Design review: a 94-residue minibinder against a DUF7660 domain-containing protein from Paenibacillaceae

Target, DUF7660 domain-containing protein (possibly one domain of it): MNIHDKLANVKDVEGFISFIYALAEDLEQNPSQWANTDLTDYLNGIASWVEDRYELIEESKEEFSENINWNSIATILFVGSRYE
Binder, starting design: MNYEGYSKKDIEFAEKLAKKLAEMAFGESLEEVLKFAESKLKKVLSEKYVNQSLKFVAEVINYVMGDDSLSKKEKKEKMAELIKNHILRRIKRQ

Structure prediction before any mutation:
Amino acid sequence: MNIHDKLANVKDVEGFISFIYALAEDLEQNPSQWANTDLTDYLNGIASWVEDRYELIEESKEEFSENINWNSIATILFVGSRYE
Amino acid sequence: MNYEGYSKKDIEFAEKLAKKLAEMAFGESLEEVLKFAESKLKKVLSEKYVNQSLKFVAEVINYVMGDDSLSKKEKKEKMAELIKNHILRRIKRQ
Repeated sequence: MNIHDKLANVKDVEGFISFIYALAEDLEQNPSQWANTDLTDYLNGIASWVEDRYELIEESKEEFSENINWNSIATILFVGSRYE
Repeated sequence: MNYEGYSKKDIEFAEKLAKKLAEMAFGESLEEVLKFAESKLKKVLSEKYVNQSLKFVAEVINYVMGDDSLSKKEKKEKMAELIKNHILRRIKRQ
């Protein structure tokens, strides 16, 4: 199961834990898939992606304000690896 | 958005570019819009922030152009405002 499929299946805390271990392994095994390998760039990628979606998409404003779930959190942590 | 803390030069740049891109969205391909945006943004943003801004412009165009509740004028104004504010936030952050 690839990292994208694992992300799509995160529905609870156990799935989240498994996903974060998989994401750390993804850095080791697939570094070329990561746009942001420096910690500062990774954190900025998270913030930039959340900011952009919060400003554009009304549904994202509600999600990020009221309805965060384990999939939301996993998604944010995944996109930090890719958003440039 | 509150523009306190932004230079007049940056506000004018962001506004002019955002309005141009919003206008181009009705007559040019997305590829042409993004190429034009890239050529202007490279002058003021790092490569990473240019890439993020191009993705944002593409998403703004897709999201707003697909909103059938908006007139053409409303679409242009909404796209220009979203793009302008994004550009300003990236200029200030770098």

The target site combines helical residues Asp41, Ser48, Glu51, Asp52, Glu55, Leu56, Glu59 and Ser60 with loop residues Ala35, Asn36, Tyr83 and Glu84. It is strongly acidic, with Leu56 as a greasy spot and Tyr83 as an aromatic one. The binder is helical, and most positions discussed below lie on its helices 3 and 4. Every structure and every binding effect described here was computed, not measured in a laboratory. The starting design has no predicted pose that can be trusted, so its contacts cannot be read. Each mutant is built on the best design so far, and its mutations are kept only if predicted binding improves.

1. The first mutant combines K55R on binder helix 3 with R90L on helix 4. Predicted binding is reduced, and neither mutation is kept. K55R preserves positive charge, while R90L replaces it with a greasy side chain. Losing a charge that could suit the acidic target may hurt, but without a reliable pose before or after, this stays a guess.

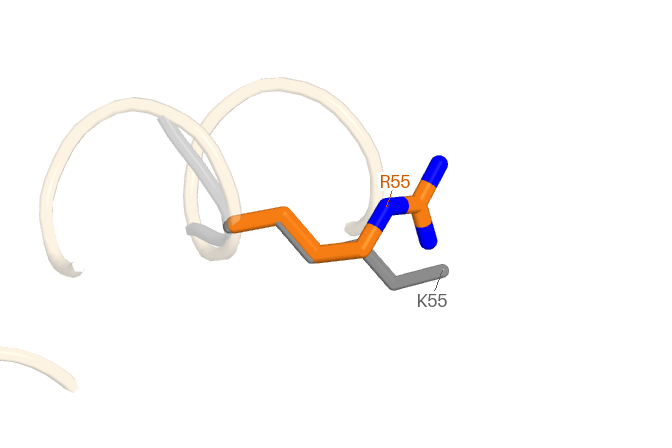
K55R on the binder, with the old side chain in gray and the new one in orange; no target residue, which would be blue, is close enough to be drawn. The close-ups each come from a single predicted structure, whose polar contacts are dashed; the discussion ignores those that don't recur across predictions.

2. K55R returns, now paired with V60I, also on helix 3. The pair is predicted to diminish binding, so the best design so far is still the starting one. Both changes are conservative: one positive side chain for another, and one greasy side chain for a slightly larger one. Neither model gives a dependable pose, so the contacts cannot say which change matters.

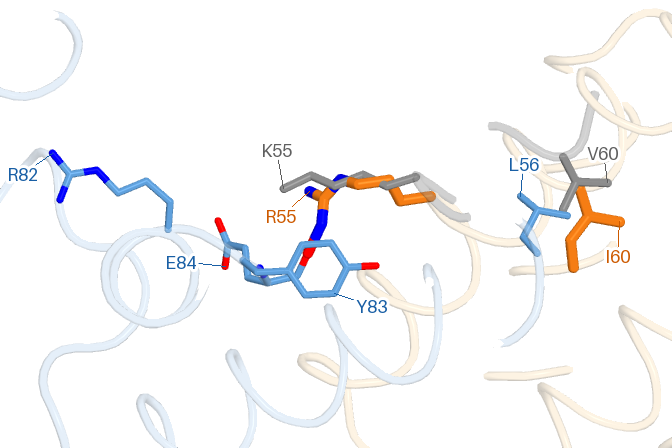
K55R and V60I on the binder, near the target's Leu56, Arg82, Tyr83 and Glu84.

3. K48R and V60D both fall on binder helix 3. The modelled interface deteriorates, and the mutant is set aside. K48R retains positive charge, whereas V60D puts a negative charge where a greasy side chain was. An added acid is a poor match for an acidic target, which may contribute, though no trustworthy contacts exist to test the idea.

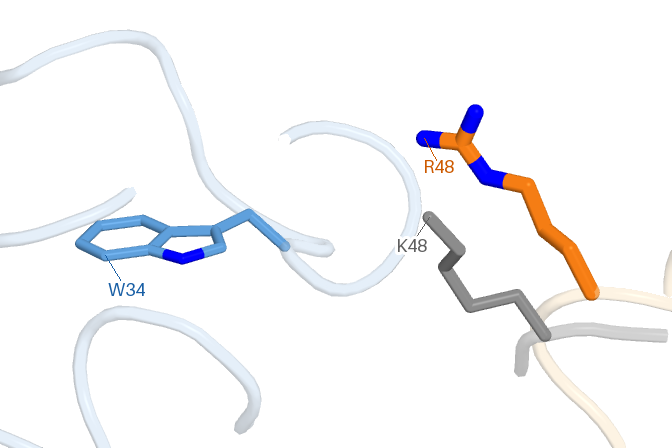
K48R on the binder, near the target's Trp34.

4. R93L is a single mutation near the end of binder helix 4. Predicted binding is reduced, and Arg93 stays. Here the effect belongs to one position: a long, positive side chain becomes a greasy, neutral one. Lost attraction to the target's acids is a plausible reason, although neither pose is firm enough to show it.

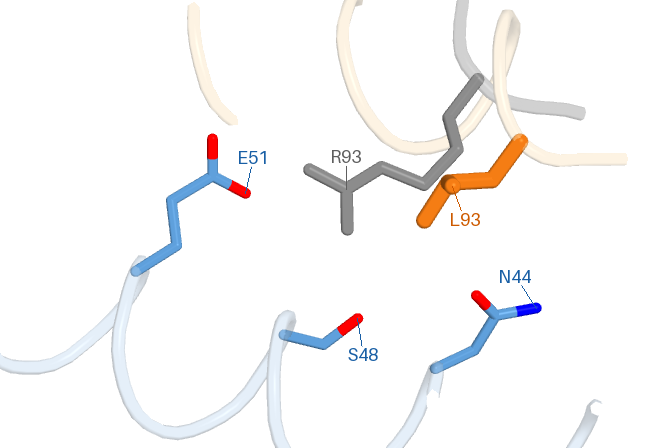
R93L on the binder, near the target's Asn44, Ser48 and Glu51.

5. Q52F on helix 3 is joined by R89Q on helix 4. Together they are predicted to diminish binding, and both are dropped. The first exchanges a polar side chain for an aromatic one; the second removes a positive charge. Either could be responsible, and there is still no reliable pose to separate them.

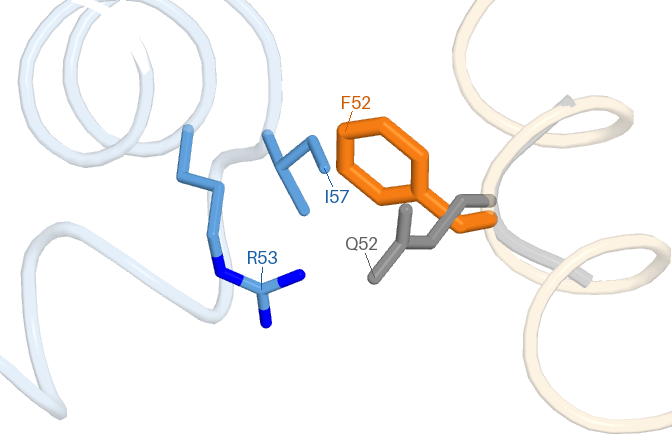
Q52F on the binder, near the target's Arg53 and Ile57.

6. S46N changes a binder loop residue just before helix 3. Predicted binding is improved, and Asn46 is carried forward. The complex now has a pose whose contacts can be read, yet Asn46 itself has no lasting contact with the target. The contacts therefore do not explain the gain.

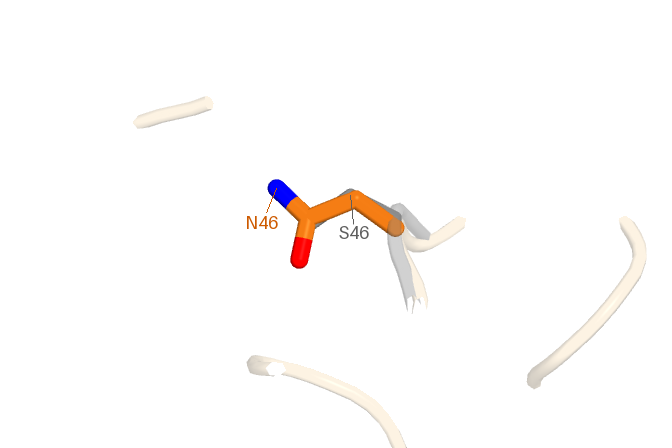
S46N on the binder; no target residue is close enough to be drawn.

7. H86R and R89H are neighbours on binder helix 4. The modelled interface deteriorates badly, and both are rejected. In the best design so far, His86 hydrogen-bonds to the target's Asp52, while Arg89 lies against Glu51 and Glu55 and forms salt bridges with both. The mutant has no dependable pose. Histidine is shorter than arginine and often uncharged, so R89H probably weakens the pairing with these glutamates, but the effect of H86R is not isolated.

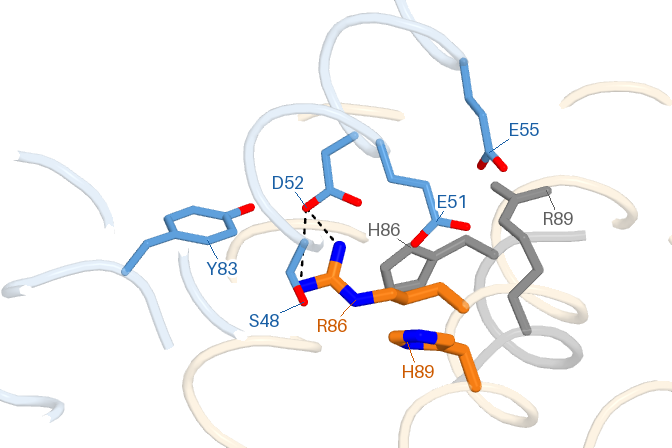
R89H and H86R on the binder, near the target's Ser48, Glu51, Asp52, Glu55 and Tyr83.

8. Q52R and Y63F both sit on binder helix 3. Predicted binding is sharply reduced, so Gln52 and Tyr63 remain. Gln52 hydrogen-bonds to the backbone of the target's Tyr83 and rests against Tyr83 and Glu84; Tyr63 covers Leu56 and Ile57. Y63F removes only a hydroxyl, and Q52R adds a charge that might have been expected to suit Glu84. With the pose lost, the old contacts do not settle which change does the damage.

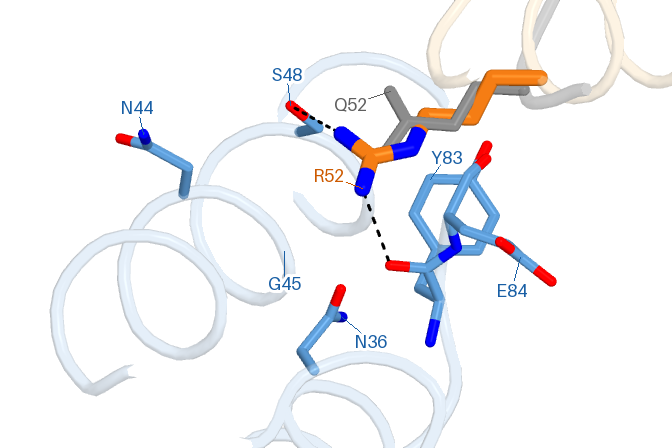
Q52R on the binder, near the target's Asn36, Asn44, Gly45, Ser48, Tyr83 and Glu84.

9. Y49F on helix 3 is combined with R90K on helix 4. Predicted binding is improved, and both mutations join the best design so far. Position 49 only grazes the target's Ser48, before and after. Arg90 contacts Ser48, including its backbone, and pairs with Glu51 and Asp52; Lys90 keeps only the Asp52 salt bridge. Elsewhere, the binder's Phe56 gains contact with the target's Leu56, while Arg89 loses its salt bridge with Glu51. The extra greasy contact may help, but the tally of contacts does not fully account for the gain.

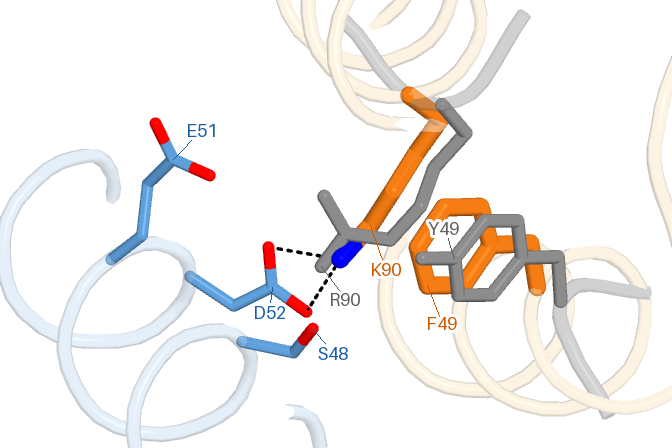
R90K and Y49F on the binder, near the target's Ser48, Glu51 and Asp52.

10. R89Y and R93N strike two arginines on binder helix 4. The pair is predicted to diminish binding strongly, and neither is kept. Arg89 lies along the target's Glu51 and Glu55 and forms a salt bridge with Glu55, while Arg93 pairs with Glu51. Both replacements are uncharged, so the likely cost is lost attraction to these glutamates. The mutant has no credible pose.

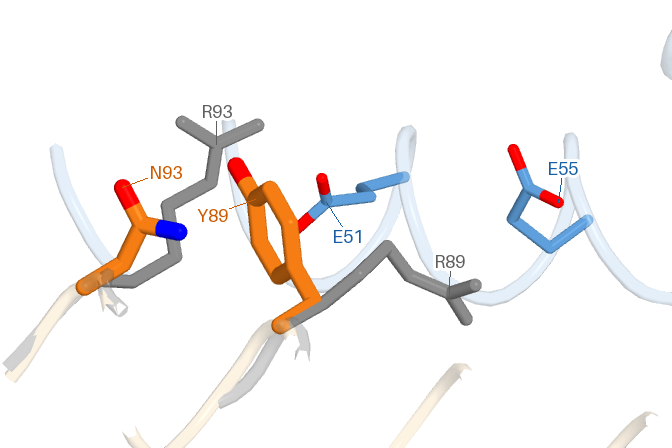
R89Y and R93N on the binder, near the target's Glu51 and Glu55.

11. E15K, on binder helix 1, stands alone. Predicted binding is reduced, and Glu15 is retained. Neither side chain makes a lasting contact with the target, so simply adding positive charge to the binder is not enough. The binder's Lys48 also loses its contact with the target's Asp41, but why a distant change should do this is unclear.

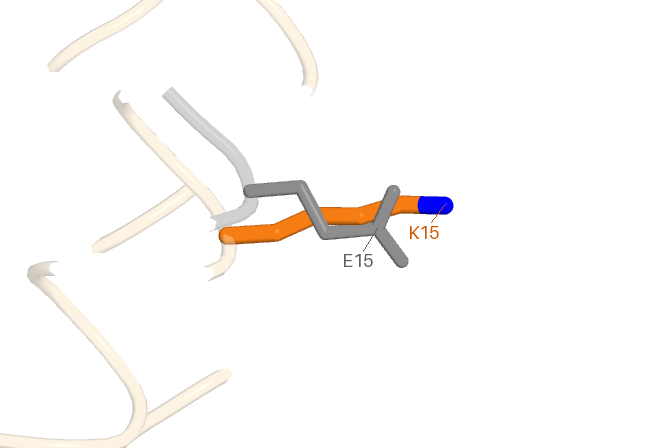
E15K on the binder; no target residue is close enough to be drawn.

12. K35S on helix 2 is paired with K84M on helix 4. Predicted binding is improved, and both are carried forward. Neither position has a lasting contact with the target, before or after. Instead, the binder's Phe56 now reaches the target's Glu55, and Tyr63 reaches Glu59 and Ser60. Lys48 again loses Asp41, so that contact does not track with the outcome. The cause of these shifts is not visible.

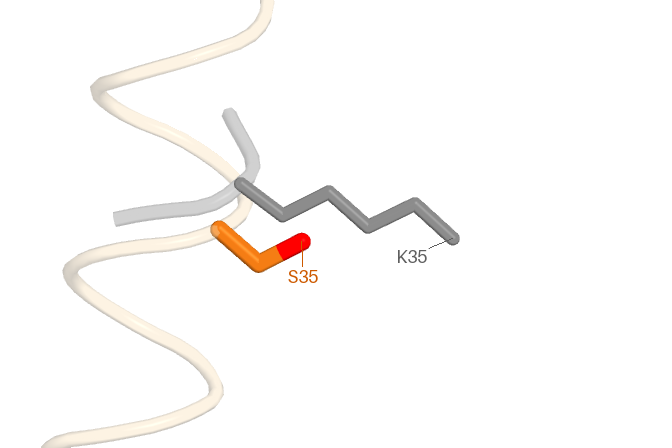
K35S on the binder; no target residue is close enough to be drawn.

13. A18G is on binder helix 1. The modelled interface deteriorates, and Ala18 stays. The position does not steadily touch the target in either version, but the binder's Tyr63 loses Glu59 and Ser60, and Lys78 loses its packing against Glu59. Glycine makes helices more flexible, so a less rigid binder is a reasonable, unproven explanation.

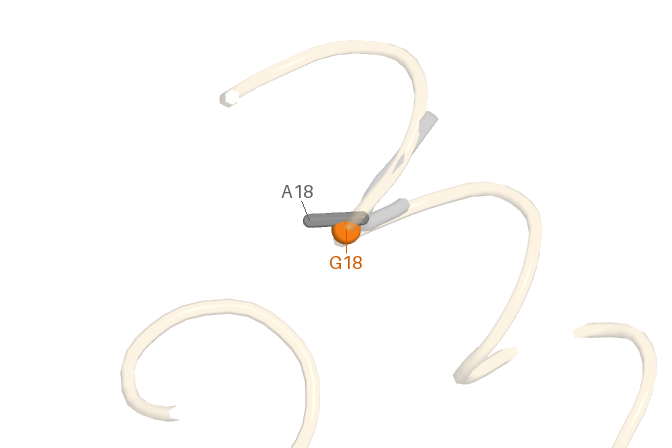
A18G on the binder; no target residue is close enough to be drawn.

14. E59K reverses a charge on binder helix 3. Predicted binding is essentially unchanged, so the mutation is not adopted. The binder's Glu59 only grazes the target's Leu56; Lys59 rests on it more fully but comes near the target's Arg53, which carries the same charge. The binder's Phe56 also loses contact with Asp52. These gains and losses may roughly cancel.

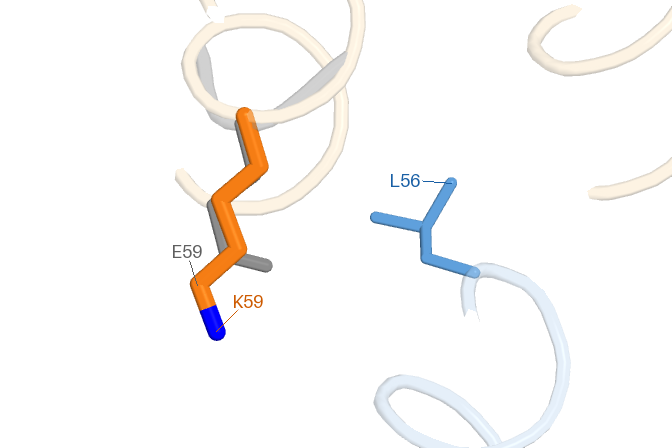
E59K on the binder, near the target's Leu56.

15. K48M on helix 3 and K78M on helix 4 each remove a lysine. Predicted binding is sharply reduced, and both lysines remain. Lys48 hydrogen-bonds to Asn36 and to the backbone of Ala35, and forms a salt bridge with Glu84; Met48 merely brushes Glu84. Lys78 has a salt bridge with the target's Glu59, and Met78 has no steady contact. Methionine cannot replace these charge pairs, though the two losses are not separated.

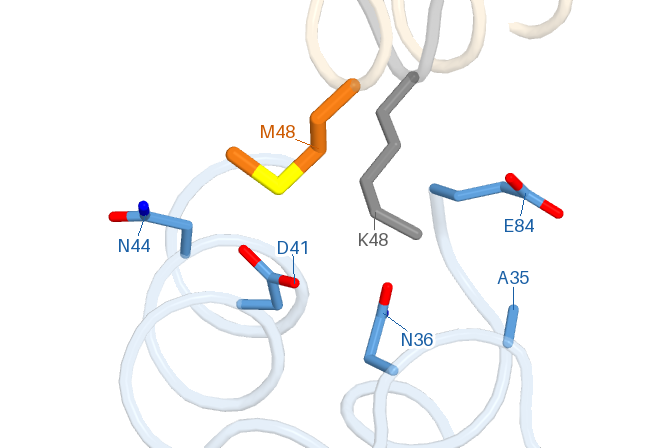
K48M on the binder, near the target's Ala35, Asn36, Asp41, Asn44 and Glu84.

16. N51R on helix 3 is tested with K78H on helix 4. The combination is predicted to diminish binding, and it is discarded. Arg51 gains a salt bridge with the target's Glu84, which Asn51 only grazes. His78, however, loses Lys78's salt bridge with Glu59, and the binder's Tyr63 and Leu82 also lose contacts. The new charge pair apparently does not make up for what is lost.

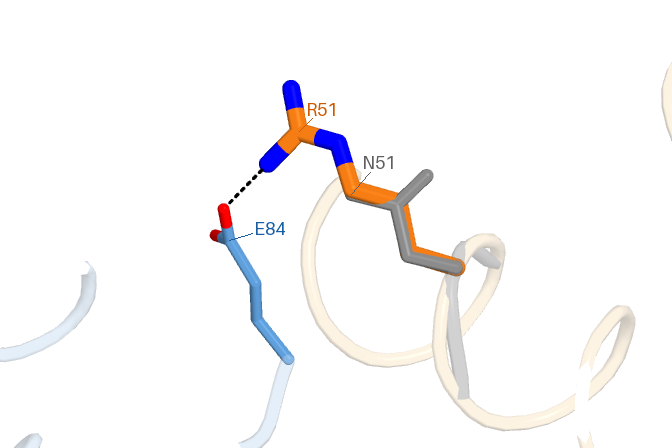
N51R on the binder, near the target's Glu84.

17. K78H is now joined by R89M, also on helix 4. Predicted binding falls steeply, leaving the best design so far as it was. His78 again lacks the salt bridge with the target's Glu59, and Met89 keeps contact with Glu51 but loses the salt bridge with Glu55. Two weakened charge pairs offer a likely reason, without showing which counts more.

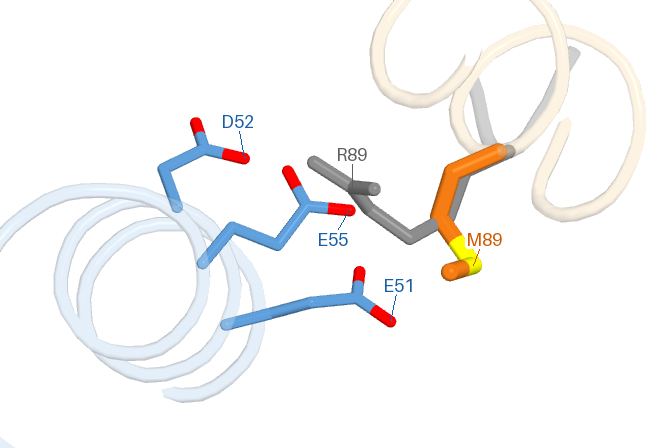
R89M on the binder, near the target's Glu51, Asp52 and Glu55.

18. M79K places a positive charge on binder helix 4. Predicted binding is reduced, and Met79 is kept. Neither side chain steadily contacts the target, yet the binder's Tyr63 loses Leu56, Glu59 and Ser60. The contacts show what is lost but not how position 79 causes it.

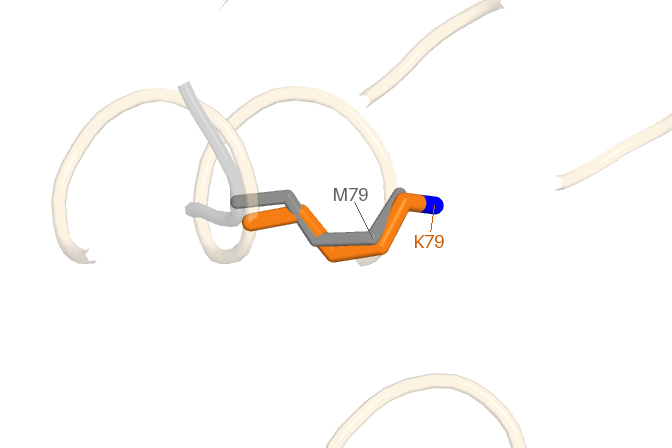
M79K on the binder; no target residue is close enough to be drawn.

19. K48E reverses the charge at position 48 on binder helix 3, with no other change. The modelled interface deteriorates drastically, and Lys48 stays. Its links to the target's Ala35, Asn36 and Glu84 give way to a model without a dependable pose. A negative side chain facing Glu84 should be repelled, which fits the size of the loss.

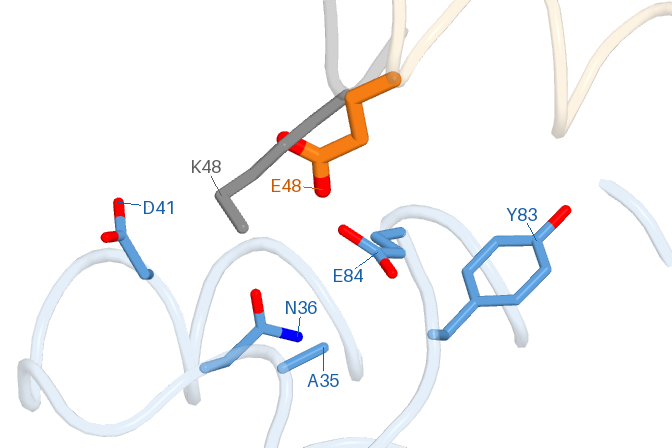
K48E on the binder, near the target's Ala35, Asn36, Asp41, Tyr83 and Glu84.

The overall best is the mutant from paragraph 12, which carries S46N, Y49F, R90K, K35S and K84M. Its predicted binding is far better than that of the starting design, and its modelled interface is confident.

Binder, final design: MNYEGYSKKDIEFAEKLAKKLAEMAFGESLEEVLSFAESKLKKVLNEKFVNQSLKFVAEVINYVMGDDSLSKKEKKEKMAELIMNHILRKIKRQ

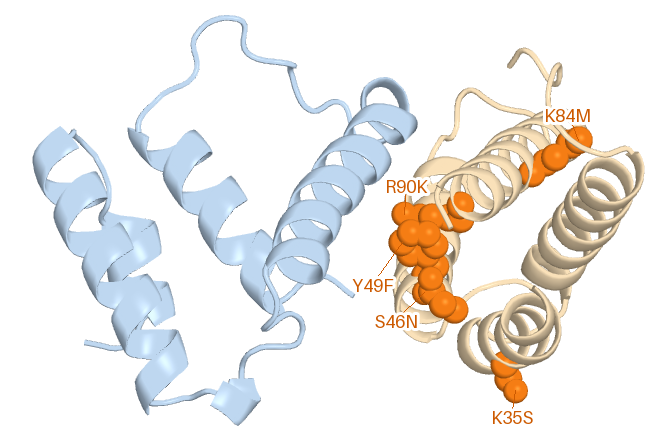
The whole final complex, with the target in pale blue, the binder in pale orange and the side chains that differ from the start as orange spheres.

What this target wants, according to the predictions, is a positive and partly greasy face built from binder helices 3 and 4. Lysine is favored at 48, where the charge reversal alone is very costly and arginine and methionine also fare worse in pairs. Arg89 pairs with the target's Glu55, and glutamine, histidine, tyrosine and methionine all do worse there, though always alongside another mutation. Lys78 serves the target's Glu59, and histidine and methionine are poor substitutes in the pairs tried. Arg93 pairs with Glu51; leucine alone weakens predicted binding. At 90, lysine is accepted beside Y49F and pairs with Asp52.

Around the target's Leu56, the binder's Phe56, Val60, Tyr63 and Leu82 supply greasy and aromatic contact. Phe56 and Leu82 are never mutated, so their importance is inferred from contacts alone. Gln52 reaches Ser48, Tyr83 and Glu84, and Lys55 hydrogen-bonds to the backbone of Glu84; replacements at both do worse, but only in pairs.

The predictions favor avoiding negative or neutral side chains where a lysine or arginine meets a target acid. They do not favor positive charge everywhere: E15K and M79K both weaken predicted binding, and E59K brings no gain. Positions away from the interface also deserve care, since S46N helps and A18G hurts without either touching the target steadily.